# Fitting a nanobody around a tryptophan

A tryptophan in a loop marks this site on the target, a PLAT domain-containing protein from the mimosoid clade. The binder is a 115-residue nanobody. Every structure and outcome here is a model's prediction rather than an experimental result.

Target sequence: MQQNQCQYLVRVQTGDRSSAGTDSKISLKLFNTLSGESLTVKNLEDWGIMAPGHNYFERGNLDVFSRSSPCIDVCAMTVTSDNTGYKPGWFLDFVEVTISGSISKKISFPVNRWLDSKSGLTVTVDLCSWRGILNPALFSV

Starting binder: QLQLVESGGGLVQAGGSMRLSCAASRNIINYLMGWHRQAPGKQRELVAKIYFDDTDYADSVKGRFTISRDNTKNTVYLQMNSLKVEDTAVYYCAAKDAISPKDYWGQGTQVTVSS

The two are predicted to dock like this:
Amino acid sequence: MQQNQCQYLVRVQTGDRSSAGTDSKISLKLFNTLSGESLTVKNLEDWGIMAPGHNYFERGNLDVFSRSSPCIDVCAMTVTSDNTGYKPGWFLDFVEVTISGSISKKISFPVNRWLDSKSGLTVTVDLCSWRGILNPALFSV
Amino acid sequence: QLQLVESGGGLVQAGGSMRLSCAASRNIINYLMGWHRQAPGKQRELVAKIYFDDTDYADSVKGRFTISRDNTKNTVYLQMNSLKVEDTAVYYCAAKDAISPKDYWGQGTQVTVSS
């Protein structure tokens, strides 16, 4: 069996503020809550395309990652830090995902928060369409 | 808790224009905002959505409707041009907190397009 392959380009902006960078292992899940399809990158640096020896996720960095993987109509993501290494706290500005192939799409995931033990090591950004809950105006969520 | 209040609906002749507004009770910069509509006897359908600069539209309204937002006024707009009788529906403003996923809905505003 063959699966359609798409080229994924992931751009990750670490914030330009004190102690924003991290040496922690960063994982990324890209998914669609409606279809249930997902793609997990256990160590995002495995997709890294910066120069050899590049220090990923340092203060102010715009880091770029790329890999060919099965096509998913991505509308949500989860970023997780394993809270390891010398400077485990990380301030993440945004993740931008560009997909090329049978699916052509560009999605920006603004985050603008710390990933650390105090603020939480996992951030999910869900931009998938509404789940179709009828008449929710009758209830507070 | 986010509250959404729609306004601007009413009666309009076919071919006319109307702008709907959705006032939010707090800052909506990190929210996915959208307009849905429900015609009598039909299921609610997405009309348009916006997140930051990214917009998307139902095929039936592309080129006629424009969604926009003013974050300083915590307001989302739906500009509806070249209205058709088929656009008659209750229009609902919707919000999704993208970071802590929760759905919020307004009470709706009636749009009636007469021939």
């Amino acid at each position: 069996m063959q699966q359609n392959q798409c080229q994924y380009l992931v751009r990750v902006q670490t914030g330009d503020r004190s102690s924003a960078g991290t040496d922690s292992k960063i994982s990324l899940k890209l998914f669609n809550t409606l279809s249930g399809e997902s793609l997990t990158v256990k160590n995002l640096e495995d997709w890294g395309i910066m120069a050899p020896g590049h220090n990923y996720f340092e203060r102010g960095n715009l880091d770029v990652f790329s890999r060919s993987s099965p096509c998913i109509d991505v509308c949500a993501m989860t970023v997780t830090s394993d809270n390891t290494g010398y400077k485990p706290g990380w301030f993440l500005d945004f993740v931008e995902v560009t997909i090329s192939g049978s699916i052509s799409k560009k999605i920006s995931f603004p985050v603008n928060r710390w990933l650390d033990s105090k603020s939480g090591l996992t951030v999910t950004v869900d931009l998938c369409s509404w789940r179709g809950i009828l008449n929710p105006a009758l209830f507070s969520v | 808790q986010l509250q959404l209040v729609e306004s601007g609906g009413g009666l309009v002749q076919a071919g006319g224009s109307m702008r709907l507004s959705c006032a939010a009770s707090r800052n909506i910069i990190n929210y996915l905002m959208g307009w849905h509509r429900q015609a009598p006897g039909k299921q609610r359908e997405l009309v348009a959505k916006i997140y930051f600069d990214d917009t998307d539209y139902a095929d039936s309204v592309k080129g006629r409707f424009t969604i926009s937002r003013d974050n300083t006024k915590n307001t989302v707009y739906l500009q509806m041009n070249s209205l058709k009788v088929e656009d008659t529906a209750v229009y609902y403003c919707a919000a999704k907190d993208a970071i802590s996923p929760k759905d919020y809905w307004g009470q709706g505003t009636q749009v009636t397009v007469s021939s």

Numbering runs sequentially along each chain, without an antibody scheme. At the start, target Trp130 is surrounded by binder Leu32, His36, Leu46, Lys49, Ala94, Lys96, Asp103 and Trp105. The binder's CDR2 loop meets target Pro110 and Leu127, while CDR3 reaches target Arg113 and Asp126. Each mutant is built on the running best, initially this design.

## Mutant 1

Problem: Is binding to the target preserved in the Ala98Pro mutant?

Solution: Preserved and improved, the model predicts. Proline in CDR3 keeps alanine's backbone hydrogen bond with target Asp126 and adds packing against Leu127 as the pose shifts. Its ring probably supplies useful nonpolar surface and may steady the loop. This becomes the running best.

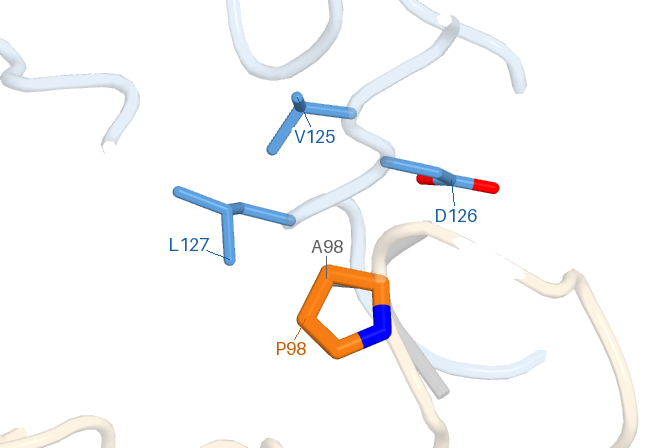
Ala98Pro, with the old side chain gray, the new one orange and target Val125, Asp126 and Leu127 blue. Dashes in these pictures mark polar contacts in a single prediction; the text counts only contacts that most of the models share.

## Mutant 2

Problem: Which direction does affinity move with Gly34Glu + Ala95Gln + Asp103Tyr?

Solution: Downward, by prediction. The binder adopts a different pose, in which CDR1's Glu34 hydrogen-bonds to target Trp130, a residue glycine only grazes. In CDR3, however, position 95 loses its backbone hydrogen bond to that tryptophan and position 103 loses its packing. The new bond apparently cannot repay those losses.

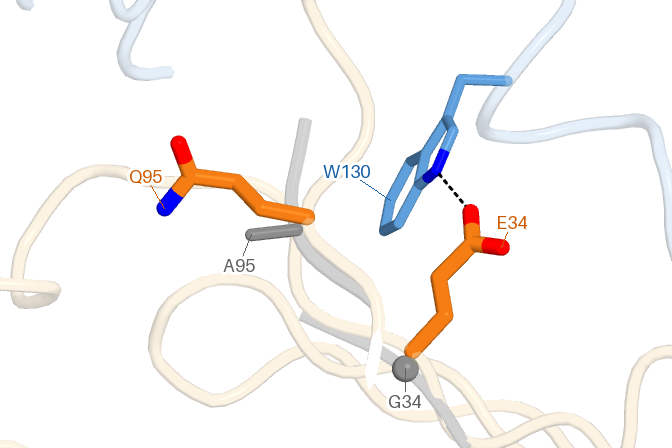
Gly34Glu and Ala95Gln near target Trp130, with the old binder laid onto the new pose.

## Mutant 3

Problem: Good or bad for binding: Gly34Tyr + Tyr51Leu + Ile99Met?

Solution: Very bad in the model, which finds no reliable pose. Beforehand, binder Gly34 lies beside target Trp130, Tyr51 rests on target Pro110 and Leu127, and Ile99 meets target Arg113. A ring replacing glycine could crowd the tryptophan, but any of the changes may be responsible.

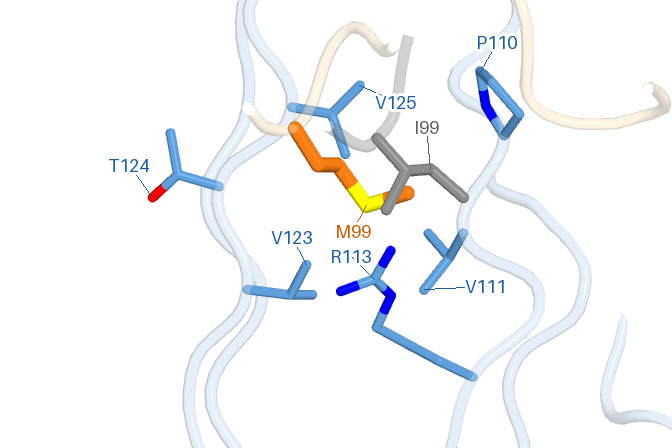
Ile99Met near target Pro110, Arg113 and Val125.

## Mutant 4

Problem: Is the Lys49Arg mutant going to bind the target worse?

Solution: Yes, it is expected to. This CDR2 lysine hydrogen-bonds to target Ser129 and lies against Trp130; arginine instead bonds to the backbone of target Leu127. In the shifted pose, binder Pro98 gains target Val125, but binder Leu32 leaves Leu127, and binder Lys96 loses its salt bridge to target Asp126 and its bond to the Cys128 backbone. The losses plausibly outweigh the gains.

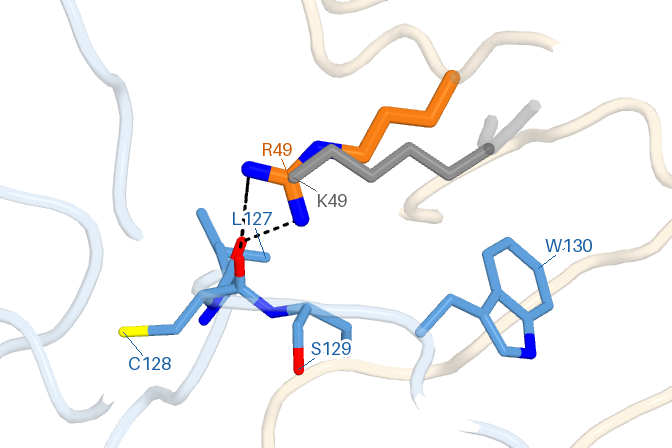
Lys49Arg beside target Leu127, Ser129 and Trp130.

## Mutant 5

Problem: Were the binder to carry Pro98Tyr, how would it fare against the running best?

Solution: Likely far worse. Proline fits against target Leu127 while its backbone bonds to Asp126, whereas the tyrosine mutant cannot be placed with confidence. A large aromatic side chain may not fit where the two backbones approach so closely.

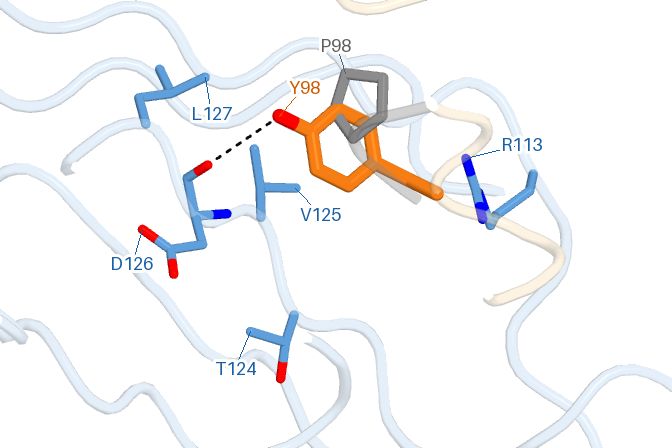
Pro98Tyr near target Val125, Asp126 and Leu127.

## Mutant 6

Problem: Would the Phe52Lys mutant be preferred over the running best?

Solution: Yes, it is predicted to bind better. In the running best, this CDR2 phenylalanine only brushes target Pro110, and lysine makes no lasting contact, so the contacts do not explain the gain. A charged residue may simply suit an exposed position. Lys52 is carried forward with Pro98.

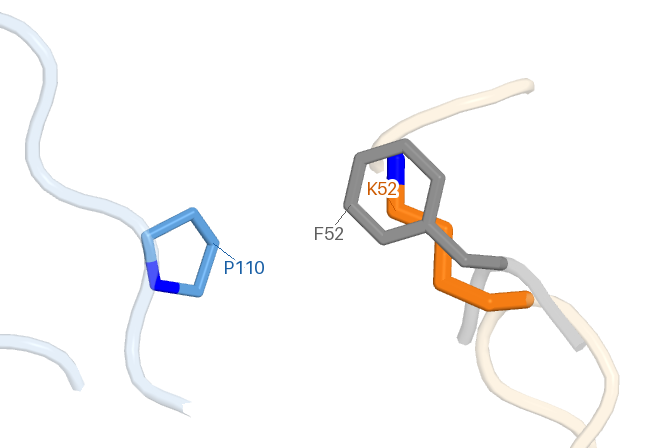
Phe52Lys with target Pro110.

## Mutant 7

Problem: Is binding preserved in the Leu32Ser mutant?

Solution: No, predicted binding is greatly reduced. Leucine in CDR1 presses against target Trp130, and with serine no dependable pose emerges. Small and polar, serine probably fails to provide the nonpolar surface that the tryptophan's indole ring needs.

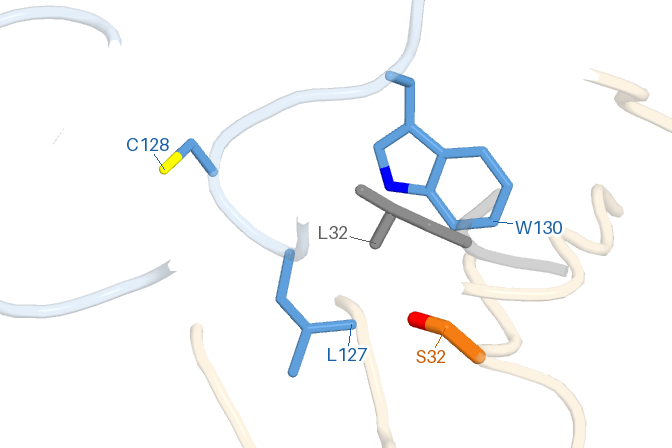
Leu32Ser near target Leu127, Cys128 and Trp130.

## Mutant 8

Problem: Which direction does affinity move with Lys49Arg, now that the binder carries Lys52?

Solution: Nowhere much; computed affinity stays about level. Arginine now keeps lysine's packing on target Trp130 and bonds to the backbones of Leu127 and Ser129, though it approaches the like-charged Arg131. The shifted binder gains contacts, including a bond from Tyr51 to the target's Ser108 backbone, while its losses include the Lys96 salt bridge and Ala95's bond to Trp130. The trades seem to cancel, and Lys49 stays.

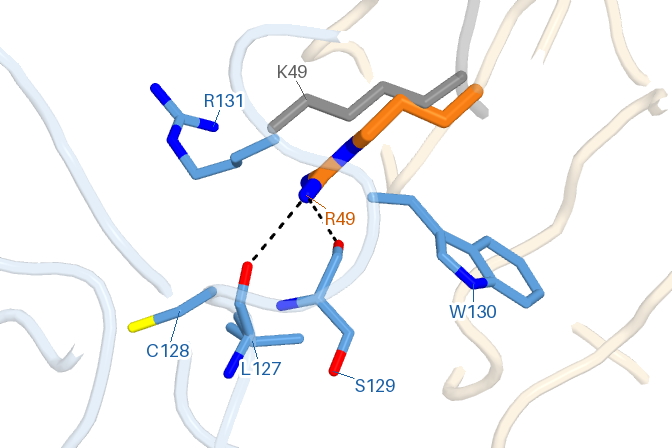
Lys49Arg beside target Leu127, Ser129, Trp130 and Arg131.

## Mutant 9

Problem: Good or bad for binding: Gly34Trp + Ala95Val + Ile99Asn?

Solution: Bad by a wide predicted margin, with no trustworthy pose. Tryptophan at binder position 34 could collide with target Trp130, and branched valine might disturb Ala95's backbone bond to it. Polar asparagine also seems a poor substitute for isoleucine against target Arg113 and Val125. These effects cannot be separated.

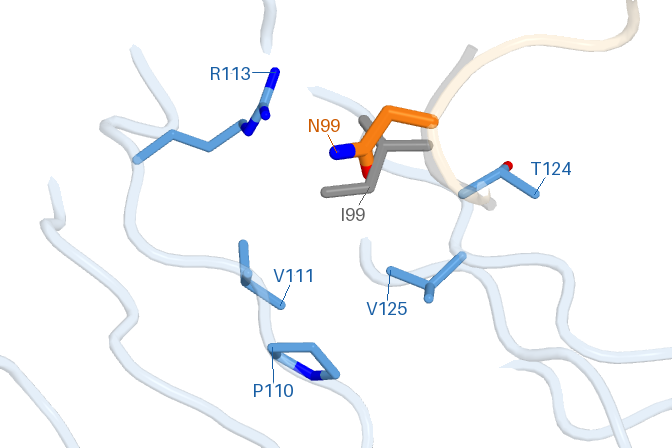
Ile99Asn near target Arg113 and Val125, with the mutant laid onto the earlier pose.

## Mutant 10

Problem: Is the Leu32Ile + Met33Ile + Ile99Trp mutant going to bind worse?

Solution: Yes, worse in the model. Binder Ile32 keeps target Trp130 and adds Leu127, position 33 remains marginal, and Trp99 spreads beyond target Arg113 and Val125 to Pro110, Val111 and Val123. The pose shifts, and although binder Asp103 gains a hydrogen bond to Trp130, Lys49 loses its packing there and Ala95 its backbone bond. Broader contact on one side may come at the expense of fit around the tryptophan.

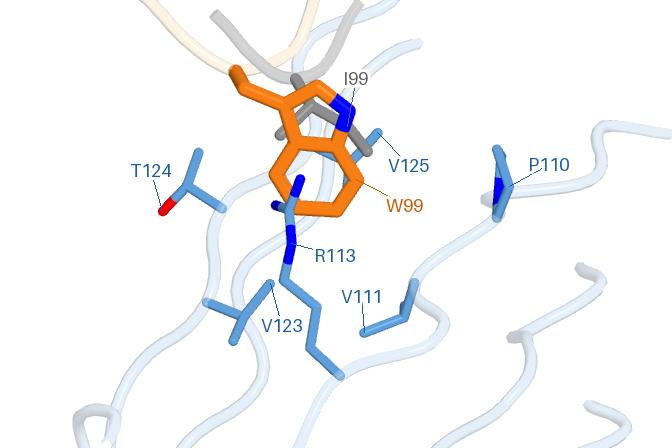
Ile99Trp with target Pro110, Val111, Arg113, Val123 and Val125.

## Mutant 11

Problem: Were the binder to carry Asp103Pro, how would it compare with the running best?

Solution: Much worse, the model suggests. Aspartate near the end of CDR3 leans on target Trp130, and the proline mutant has no convincing placement. Proline restricts the backbone and removes its amide hydrogen, which may distort this end of the loop.

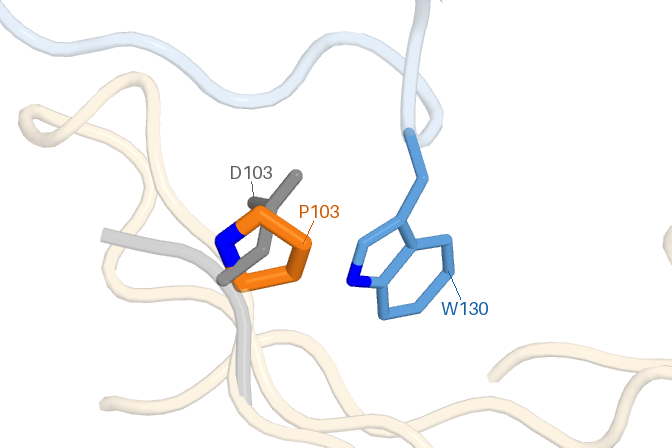
Asp103Pro beside target Trp130, with the mutant laid onto the earlier pose.

## Mutant 12

Problem: Would Lys49Arg + Ala95Arg + Pro101Asn be preferred over the running best?

Solution: Yes, it is predicted to bind far better. Arg49 keeps lysine's contact with target Trp130 and bonds to the Leu127 and Ser129 backbones, despite nearby Arg131. In CDR3, Arg95 gives up the backbone bond to Trp130, while Asn101 skims target Asp126, as proline does, and also Ser129. As the pose shifts, binder Asn30, Leu46 and Tyr51 gain target Pro110, Arg131 and Ser108 respectively, and binder Lys96 loses its bonds to Asp126 and Cys128.

Lys49Arg alone makes little difference on this background, so the gain appears to need at least one CDR3 change, although their faint contacts do not reveal why. All three changes enter the running best.

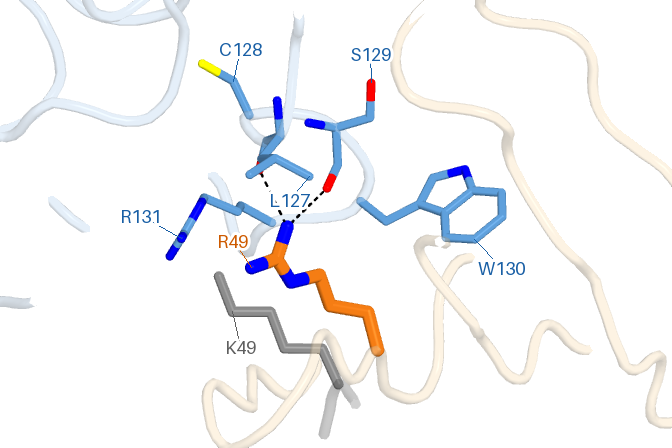
Lys49Arg with the target segment from Leu127 to Arg131.

## Mutant 13

Problem: Is binding preserved in the Arg49Val + Asp54Gln + Ile99Leu mutant?

Solution: No, modelled binding falls sharply, leaving the pose uncertain. Valine cannot make arginine's hydrogen bonds to the target backbone, and neutral glutamine cannot replace the salt bridge from CDR2's Asp54 to target Arg131. Leucine also reshapes the side chain facing target Arg113 and Val125. Lost polar contacts are a plausible cause, but no change is isolated.

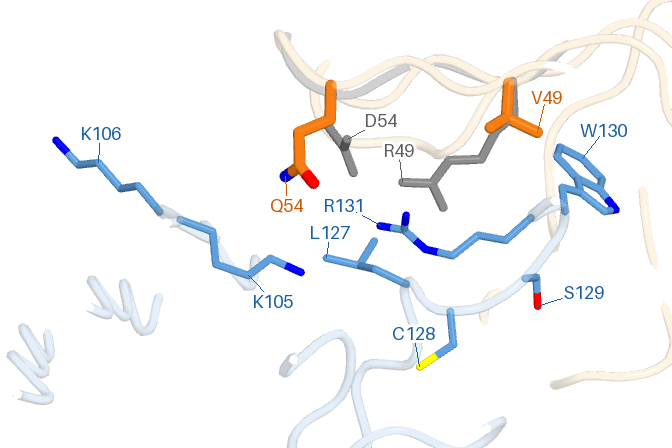
Arg49Val and Asp54Gln near target Leu127, Ser129 and Arg131, with the mutant laid onto the earlier pose.

## Mutant 14

Problem: Which direction does affinity move with Tyr51Ile + Arg95Glu + Pro98Gly?

Solution: Steeply downward, as computed. Ile51 touches target Pro110 and Leu127 but lacks tyrosine's bond to Ser108. Gly98 retains the backbone bond to target Asp126 without proline's packing on Val125 and Leu127, and position 95 stays peripheral. The shifted pose also costs binder Arg49 its Ser129 bond and brings binder Asp54 near target Glu96, another negative charge. Several of these differences may contribute.

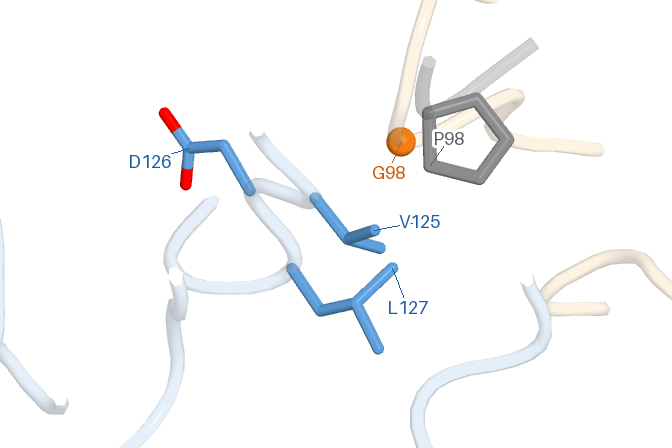
Pro98Gly beside target Val125, Asp126 and Leu127.

## Mutant 15

Problem: Good or bad for binding: Tyr51Trp?

Solution: Very bad, according to the prediction. Tryptophan trades tyrosine's bond to target Ser108 and contact with Leu127 for packing on target Phe94, Ser108 and Pro110. The binder shifts, gaining a salt bridge from Lys52 to target Asp93, but its Arg49 loses the bonds to the Leu127 and Ser129 backbones. The larger ring seems to pull CDR2 out of register with the target loop.

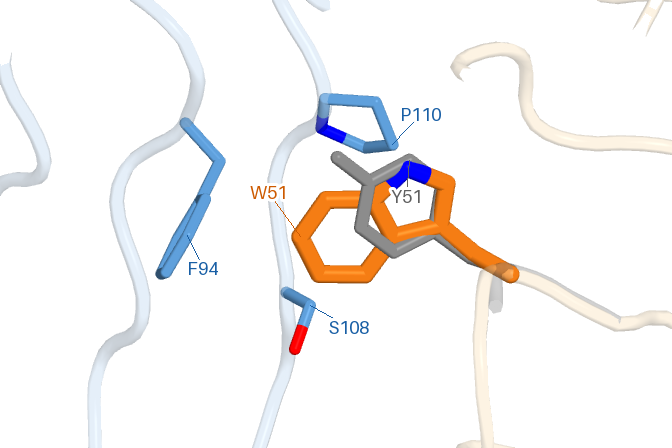
Tyr51Trp near target Phe94, Ser108 and Pro110, with the old binder laid onto the new pose.

## What the target wants

The overall best is mutant 12, carrying Lys49Arg + Phe52Lys + Ala95Arg + Ala98Pro + Pro101Asn. It has a confidently modelled interface and is predicted to bind far better than the start.

Final binder: QLQLVESGGGLVQAGGSMRLSCAASRNIINYLMGWHRQAPGKQRELVARIYKDDTDYADSVKGRFTISRDNTKNTVYLQMNSLKVEDTAVYYCARKDPISNKDYWGQGTQVTVSS

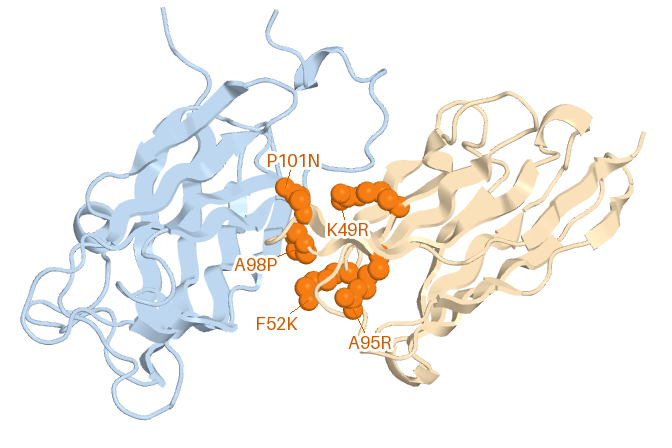
The final complex, with the target pale blue, the binder pale orange and side chains that differ from the start as orange spheres.

The predictions favor enclosing target Trp130 with binder Leu32, His36, Leu46, Ala94 and the long side chains of Arg49 and Lys96. Beside them, a compact proline at 98 covers target Val125 and Leu127 while bonding to the Asp126 backbone, and nonpolar Ile99 meets target Arg113 and Val125.

In CDR2, the favored design uses Tyr51 and Arg49 to hydrogen-bond to the target backbone, acidic Asp54 to pair with target Arg131, and lysine rather than phenylalanine at 52. Arg49 is part of a predicted gain only alongside Arg95 and Asn101.

Single changes argue against serine at binder position 32, tryptophan at 51, tyrosine at 98 and proline at 103. Enlarging Gly34 or replacing Ile99 also looks unfavorable, though neither is tested alone. The predictions tend to disfavor extra contacts that disturb the binder's hold on the tryptophan's loop.